The target is a MarR family transcriptional regulator from Bacillales.

Target sequence: MQIKDFAKKYKIQADTIRFYEKEHLLKPKRRENGYREYDEECEKQLQLIIVFKQLGFSIKEIQQLLFLRNTSISTECNSSTVTLFQQKMMQLEEKVEFYQQALNVMRTIKTLIDEEKYEENKSVMEELIVKIFKRGGYKDGSFNHSY

Starting minibinder sequence: SEELYRELFRVQVILILLMILRLARADNRGDEEYRRYLGTREADEEEDRQIDEQIAYYFRKYEELREELQ

This is the structural model for those sequences.
């Protein structure tokens, strides 16, 4: 399969596929005429890359995960992989906590809209604004997010 | 006055939603090497700048209304 058909099948830009090749995440074969051929192994590899990207893995982390298939299983290789997954799980847990907090804020606002008690609502809304400012590191209405 | 408290509430809702959006975008930022390769980094930064301008505008409106209600 040539790059045009490969890109169309997986709904990915050709430049993205070339980037994955540049980063050694995809290794298409070359025919005698010089054209790239994306075979079934390339399709399986791309499918894994798509899944890992959706889970928030960086290109370097994906390289690490894919590189391990060529090494002998050892305690050091297993420990490195466990550490990578633990770090990613912590990042995902932080995102879940963020969206749970966002949902709670939206539920509070929805309730306050229904009640229409605007003077009484003032302090509740001020507390929400202060809490969000502390989480985001805002100064004078400017975003300054630090990790 | 009831009208000022209603306007304050409206401004506070908008400000909160903009701040949540901005934080969600920061948490979902993709791989920097990938973004740099495709040139999407500059478009993402422009969108963030526009959101930050709206946050600054509504934060100023919020402060003005708070002062008016003192």
């Amino acid at each position: 399969m040539q790059i045009k058909d490969f890109a169309k099948k997986y709904k990915i830009q050709a430049d993205t596929i070339r980037f994955y090749e540049k980063e050694h995440l995809l290794k298409p074969k070359r025919r005698e005429n010089g054209y790239r051929e994306y075979d079934e192994e390339c399709e399986k590899q791309l499918q894994l890359i798509i899944v890992f990207k959706q889970l928030g893995f960086s290109i370097k982390e994906i390289q690490q995960l894919l590189f391990l298939r060529n090494t002998s299983i050892s305690t050091e290789c297993n420990s490195s992989t466990v550490t990578l997954f633990q770090q990613k799980m912590m990042q995902l847990e932080e995102k879940v906590e963020f969206y749970q907090q966002a949902l709670n804020v939206m539920r509070t606002i929805k309730t306050l809209i229904d009640e229409e008690k605007y003077e009484e609502n003032k302090s509740v809304m001020e507390e929400l604004i202060v809490k969000i400012f502390k989480r985001g590191g805002y100064k004078d209405g400017s975003f300054n997010h630090s990790y | 006055s009831e009208e000022l408290y209603r306007e304050l509430f409206r401004v506070q809702v908008i400000l909160i939603l903009l701040m949540i959006l901005r934080l969600a975008r920061a948490d979902n930022r993709g791989d920097e090497e990938y973004r740099r390769y495709l040139g999407t980094r500059e478009a993402d930064e422009e969108e963030d700048r526009q959101i930050d301008e709206q946050i600054a505008y509504y934060f100023r409106k919020y402060e003005e209304l708070r002062e008016e209600l003192q």

All structures and outcomes here are computed predictions, and none has been measured in an experiment.

## Variant 1: R6A and L23A

Two swaps shorten side chains on the binder's first helix, where R6 rests on target Y118 and L23 meets target F98, G136 and F143. The pair is computed to be unfavorable, so the starting design remains the current lead.

A6 still touches Y118, but A23 reaches only F98, and binder L15 loses target I129. Reduced nonpolar contact may explain the loss, though neither swap can be blamed alone.

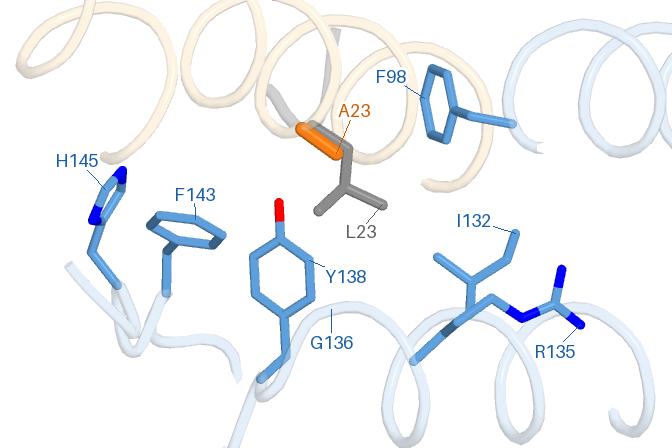
L23A, with the old side chain in gray, the new one in orange and target residues including F98, G136 and F143 in blue. Here and below, any dashes link polar atoms that lie close in one sampled model; some don't hold up in repeat predictions, and the text doesn't count them.

## Variant 2: Y5H

Y5H puts a smaller ring where the binder's tyrosine lies against target Y118, E119 and K122. Predicted binding is about the same, and the current lead stays. Histidine keeps Y118 and E119 while giving up K122, which suggests that the full reach of tyrosine is dispensable.

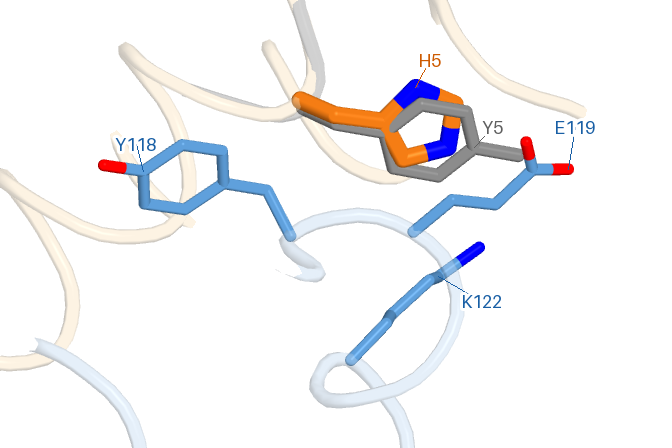
Y5H beside target Y118, E119 and K122.

## Variant 3: I20A

I20A trims a first-helix isoleucine that sits against target V105. The result is a large predicted loss, and the swap is dropped.

The binder can no longer be placed reliably on the target, so there are no new contacts to interpret. The branched side chain probably fills a hydrophobic space that helps seat the whole helix, and alanine is too short to do so.

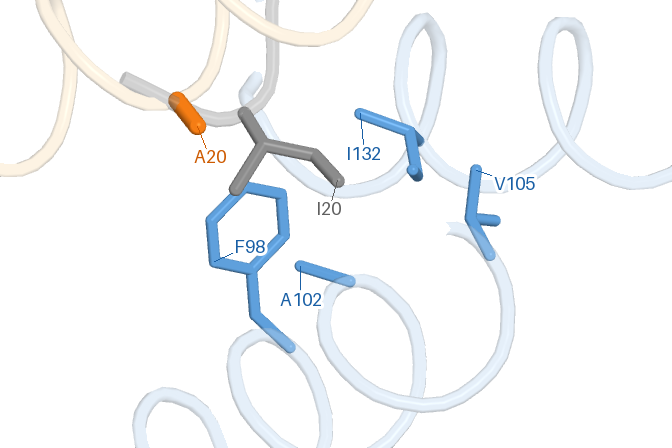
I20A among target F98, A102, V105 and I132.

## Variant 4: L8Y

Binder L8 touches target K122, and L8Y replaces it with a longer, aromatic side chain. This variant is predicted to bind more tightly and becomes the current lead.

Y8 keeps K122 and extends to target E126, forming a hydrogen bond with it. Binder Q12 also gains a hydrogen bond to the K122 backbone. Tyrosine seems suited to this charged patch because its ring can lie along the carbon portions of the side chains while its hydroxyl meets the carboxylate.

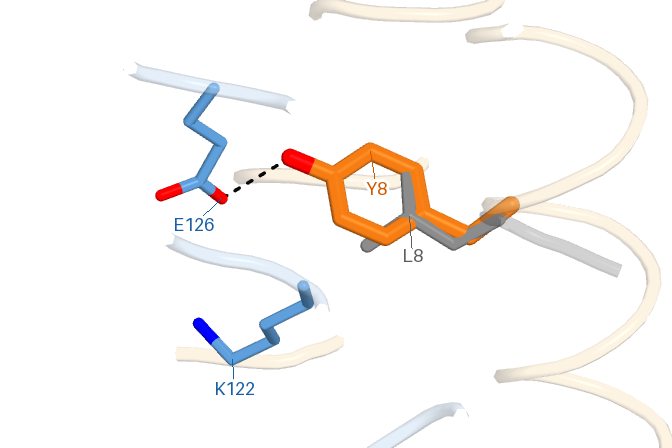
L8Y next to target K122 and E126.

## Variant 5: D27L

In the current lead, D27 only grazes target K95, F98 and Y147. D27L exchanges its charge for a nonpolar group. The swap is computed to be favorable and is carried forward.

L27 settles against target E94, K95 and F98, although binder Y34 loses a hydrogen bond to target T16. Leucine likely matches the phenyl ring and the lysine's carbon chain better than aspartate, which is costly to remove from water.

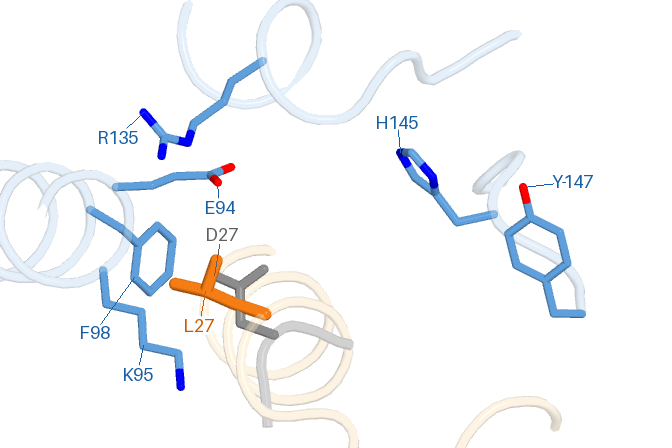
D27L with target residues including E94, K95, F98 and Y147.

## Variant 6: L15Y and R22K

L15Y enlarges a binder residue touching target I129, while R22K replaces an arginine lying on target F143. Together they give a predicted loss, and neither is kept.

Y15 retains I129 and adds target F133, but K22 has no stable partner. Nearby, binder Q12 loses its hydrogen bond, and binder I16 and M19 lose target M125 and I129, respectively. The tyrosine may crowd its neighbors, or lysine may be a poor substitute for arginine's flat end against a ring.

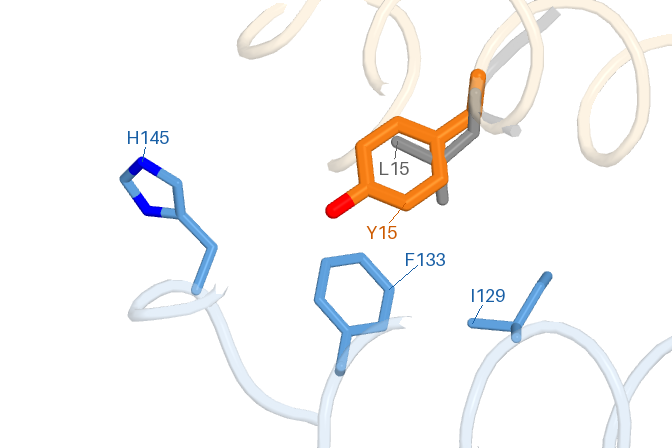
L15Y near target I129, F133 and H145.

## Variant 7: I16V and L38V

Binder I16 nestles among target M125, L128, I129 and I132, and L38, on the binder's second helix, touches target D15. Both become valine. The computed effect is neutral, leaving the current lead in place.

V16 loses L128 but keeps the rest of that patch, and V38 only brushes D15. A modest trim appears tolerable when the side chains stay nonpolar.

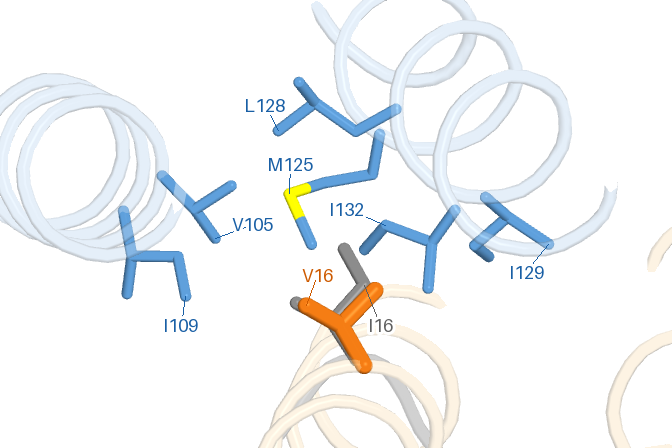
I16V amid target residues including M125, L128, I129 and I132.

## Variant 8: Y37Q

Y37Q removes a second-helix ring that leans on target F19. Predicted binding hardly moves, and the swap is set aside. Glutamine also rests on F19, so this contact does not seem to require an aromatic residue.

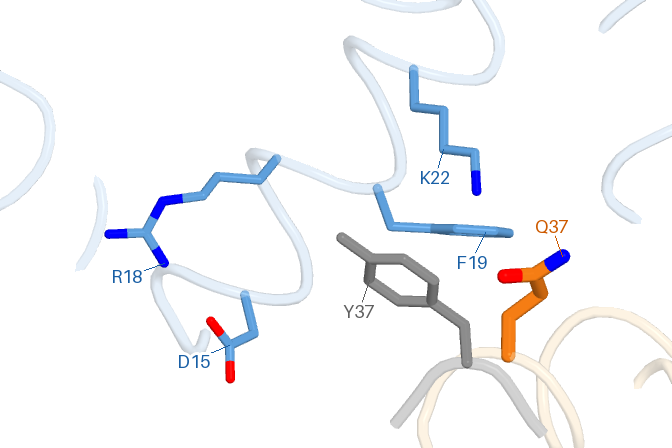
Y37Q with target D15, R18, F19 and K22.

## Variant 9: Y34E

Binder Y34 contacts target T16, F19 and K53, with a hydrogen bond to the lysine. Y34E puts a negative charge in its place. A predicted gain follows, making this variant the current lead.

E34 gives up T16, stays against F19 and forms a salt bridge with K53. Pairing opposite charges probably more than repays the surface lost with the ring.

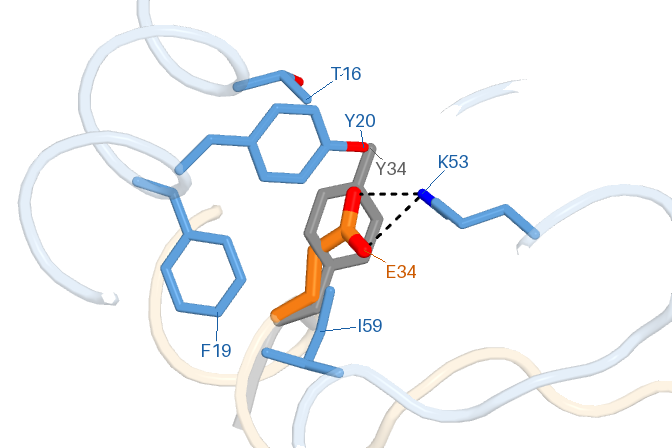
Y34E facing target residues including T16, F19 and K53.

## Variant 10: M19I and E34Y

M19I alters a binder methionine touching target I129, I132, F133 and Y138, and E34Y returns tyrosine to the position paired with target K53. The variant is predicted to bind more weakly, so the current lead keeps M19 and E34.

Y34 touches target T16, F19 and K53 without a salt bridge. I19 no longer reaches I129, and binder I16 and I20 also shed contacts. Losing the charge pair fits the preceding result, but the branched isoleucine may contribute as well.

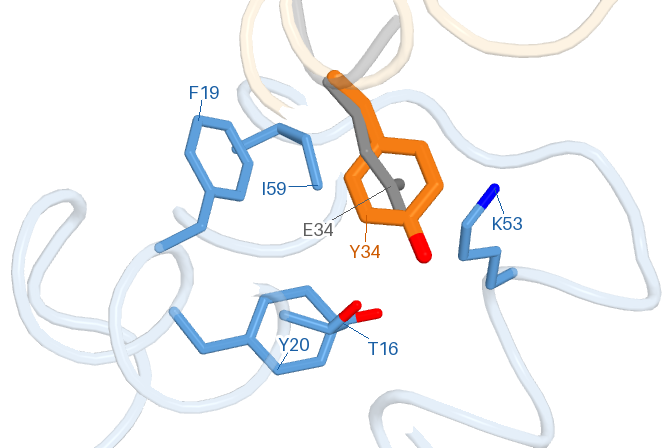
E34Y alongside target residues including T16, F19 and K53.

## Variant 11: Q12M and L23G

Binder Q12 hydrogen bonds to the backbone of target K122 and touches target M125 and I129, while binder L23 meets target F98, G136 and F143. Swapping in methionine and glycine, respectively, brings no clear predicted change. The current lead is retained.

M12 trades the hydrogen bond for a position along target M125, E126 and I129, and G23 scarcely reaches F98. Binder I16, A24 and L27 pick up contacts as others fade. These gains may offset the missing leucine, or L23 may matter less than its contacts suggest.

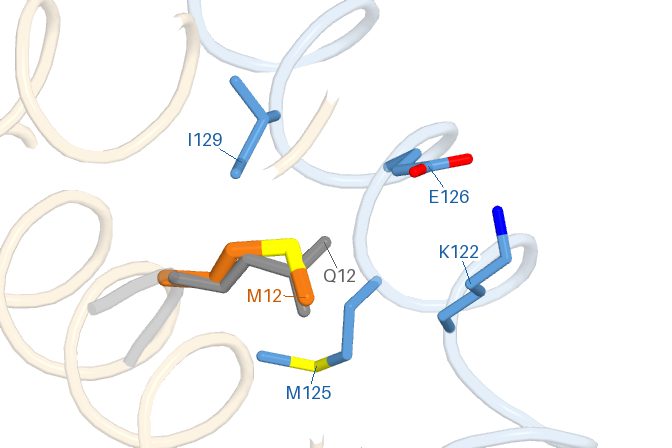
Q12M beside target K122, M125, E126 and I129.

## Variant 12: F9W and L17F

F9W enlarges a binder ring surrounded by target L112, I113, Y118 and M125, and L17F enlarges a residue that just skims target M106. The pair is computed to be neutral and is not adopted.

W9 keeps those neighbors and adds target I109, while F17 lies against M106 and I109. The contacts do not explain why this extra packing brings no benefit.

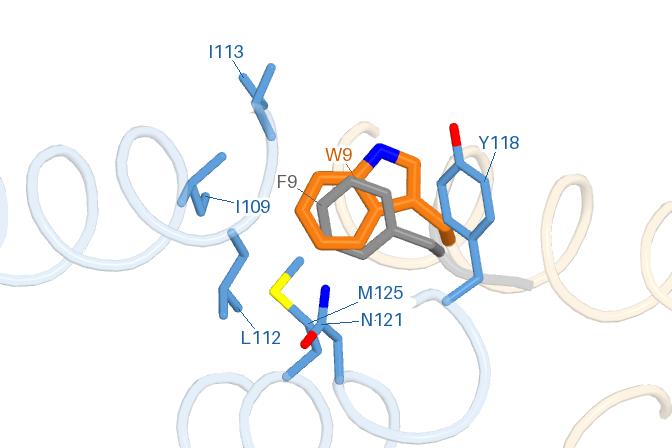
F9W among target residues including I109, L112, I113, Y118 and M125.

## Variant 13: L17S and D31W

L17S puts a small polar residue at the binder's glancing contact with target M106. D31W changes a binder loop residue that touches target I59 and hydrogen bonds to its backbone. This combination is predicted to bind more tightly, and both swaps enter the current lead.

S17 makes no lasting contact. W31 fits among target F19, Y20, L25, K53, S58, I59 and I62 and hydrogen bonds to the backbone of target F57. Binder E33 now touches F19 and I59 and is no longer close to the like charge of target E23. Tryptophan plausibly drives the gain by filling a largely hydrophobic pocket while satisfying its ring NH, but no variant separates it from L17S.

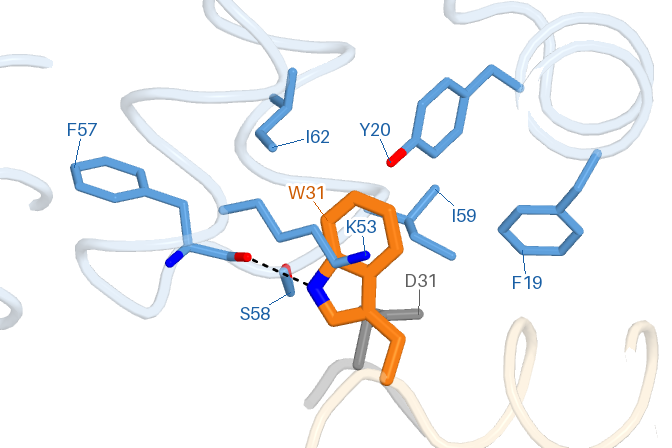
D31W with target F19, Y20, K53, F57, S58, I59 and I62.

## Variant 14: R6I

In the current lead, R6 forms a salt bridge with target E116 and rests on target Y118. R6I makes it nonpolar. Predicted binding is essentially unchanged, and arginine stays.

I6 keeps Y118 without the salt bridge. That charge pair may be worth little because water competes for it, or the nonpolar contact may compensate.

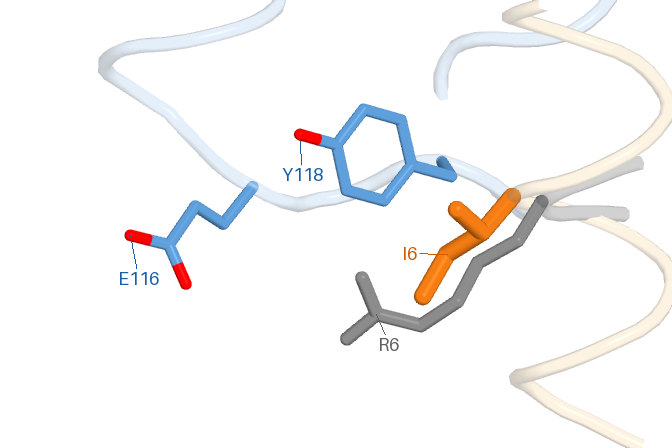
R6I next to target E116 and Y118.

## Variant 15: F9Y and D52A

F9Y adds a hydroxyl to the binder ring held by target L112, I113, Y118 and M125. D52A shortens a third-helix residue with only a faint contact to target F143. The variant is computed to be unfavorable and is discarded.

Y9 hydrogen bonds to the backbone of target N121 but loses I113, and A52 has no consistent partner. Binder Y5 and Q12 lose hydrogen bonds, and binder V13 loses target I109. Since the larger tryptophan is tolerated alongside L17F, the hydroxyl's placement is a likelier problem than bulk, although D52A cannot be excluded.

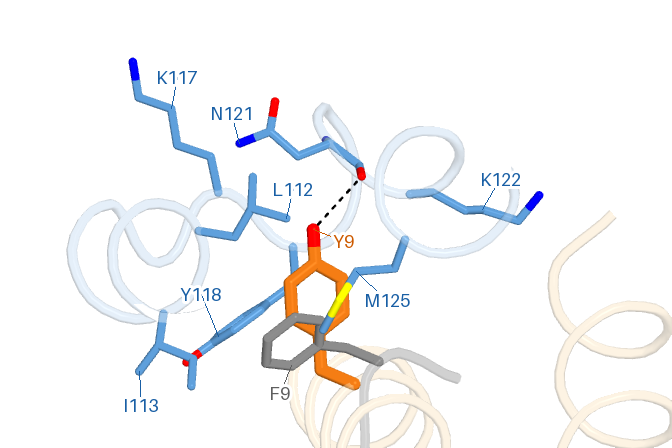
F9Y amid target residues including L112, I113, Y118, N121 and M125.

## Variant 16: E34Q

E34Q keeps the shape but removes the charge of the binder glutamate that touches target F19 and pairs with target K53. The outcome is a predicted loss, so E34 remains.

Q34 still meets F19, but a hydrogen bond to K53 replaces the salt bridge. With size nearly constant, the comparison points to negative charge as the useful feature here.

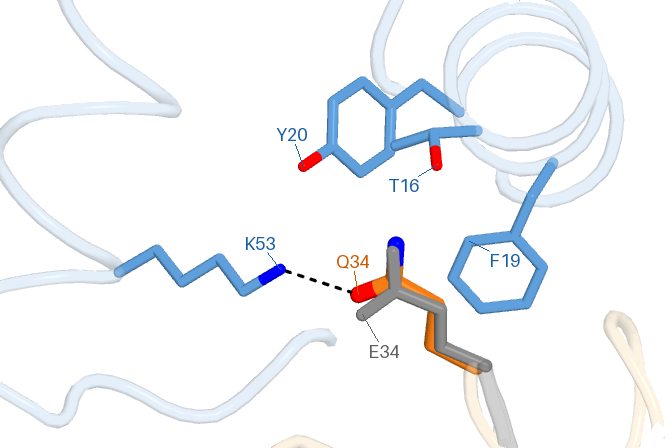
E34Q near target T16, F19, Y20 and K53.

## Variant 17: Y62V

On the binder's third helix, Y62V shrinks a residue lying against target E126 and I129. The variant is predicted to bind about as tightly as the current lead, which stays unchanged.

V62 has no persistent target contact, binder Q12 loses its hydrogen bond, and binder R66 parts from E126. These interactions apparently add little, perhaps because the first helix already covers this patch.

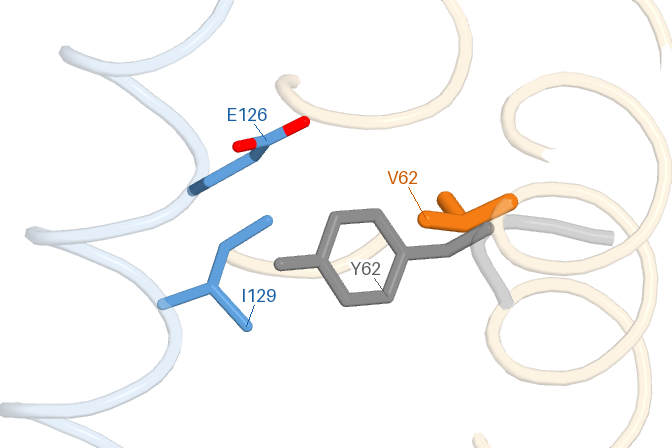
Y62V beside target E126 and I129.

## The best design and what the target favors

Variant 13 is the best overall. It carries L8Y, L17S, D27L, D31W and Y34E, which together give a large predicted gain over the start and a confidently modelled interface.

Final sequence: SEELYREYFRVQVILISLMILRLARALNRGWEEERRYLGTREADEEEDRQIDEQIAYYFRKYEELREELQ

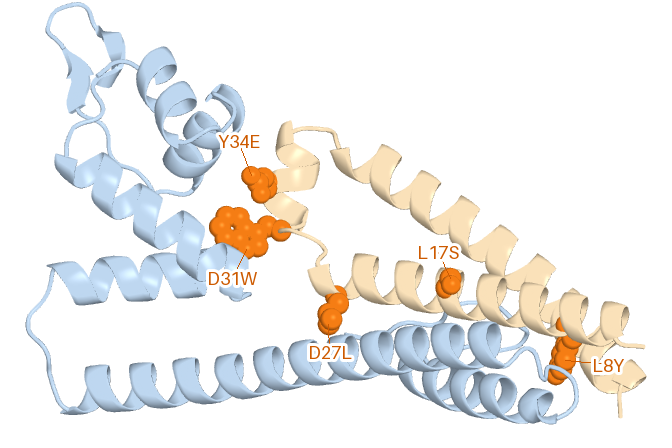
The whole final complex, with the target in pale blue, the binder in pale orange and side chains that differ from the start as orange spheres.

The predictions favor a first helix with a hydrophobic face, built from binder F9, I16, M19 and I20. Position 20, against target A102 and V105, shows the clearest need for nonpolar bulk. Toward the ends of that face, they favor tyrosine at binder position 8 to reach target E126, and leucine at 27 against target K95 and F98.

Around target F19, they favor a negative charge at binder position 34 to pair with target K53. Tryptophan at binder position 31 fills the adjoining pocket and is favored at least in combination with serine at 17. Binder positions 5, 6, 37 and 62 look more permissive.

The predictions argue against cutting binder I20 down to alanine or neutralizing E34. They also disfavor R6A with L23A, L15Y with R22K, and F9Y with D52A, although those warnings apply to the pairs and not to either swap alone.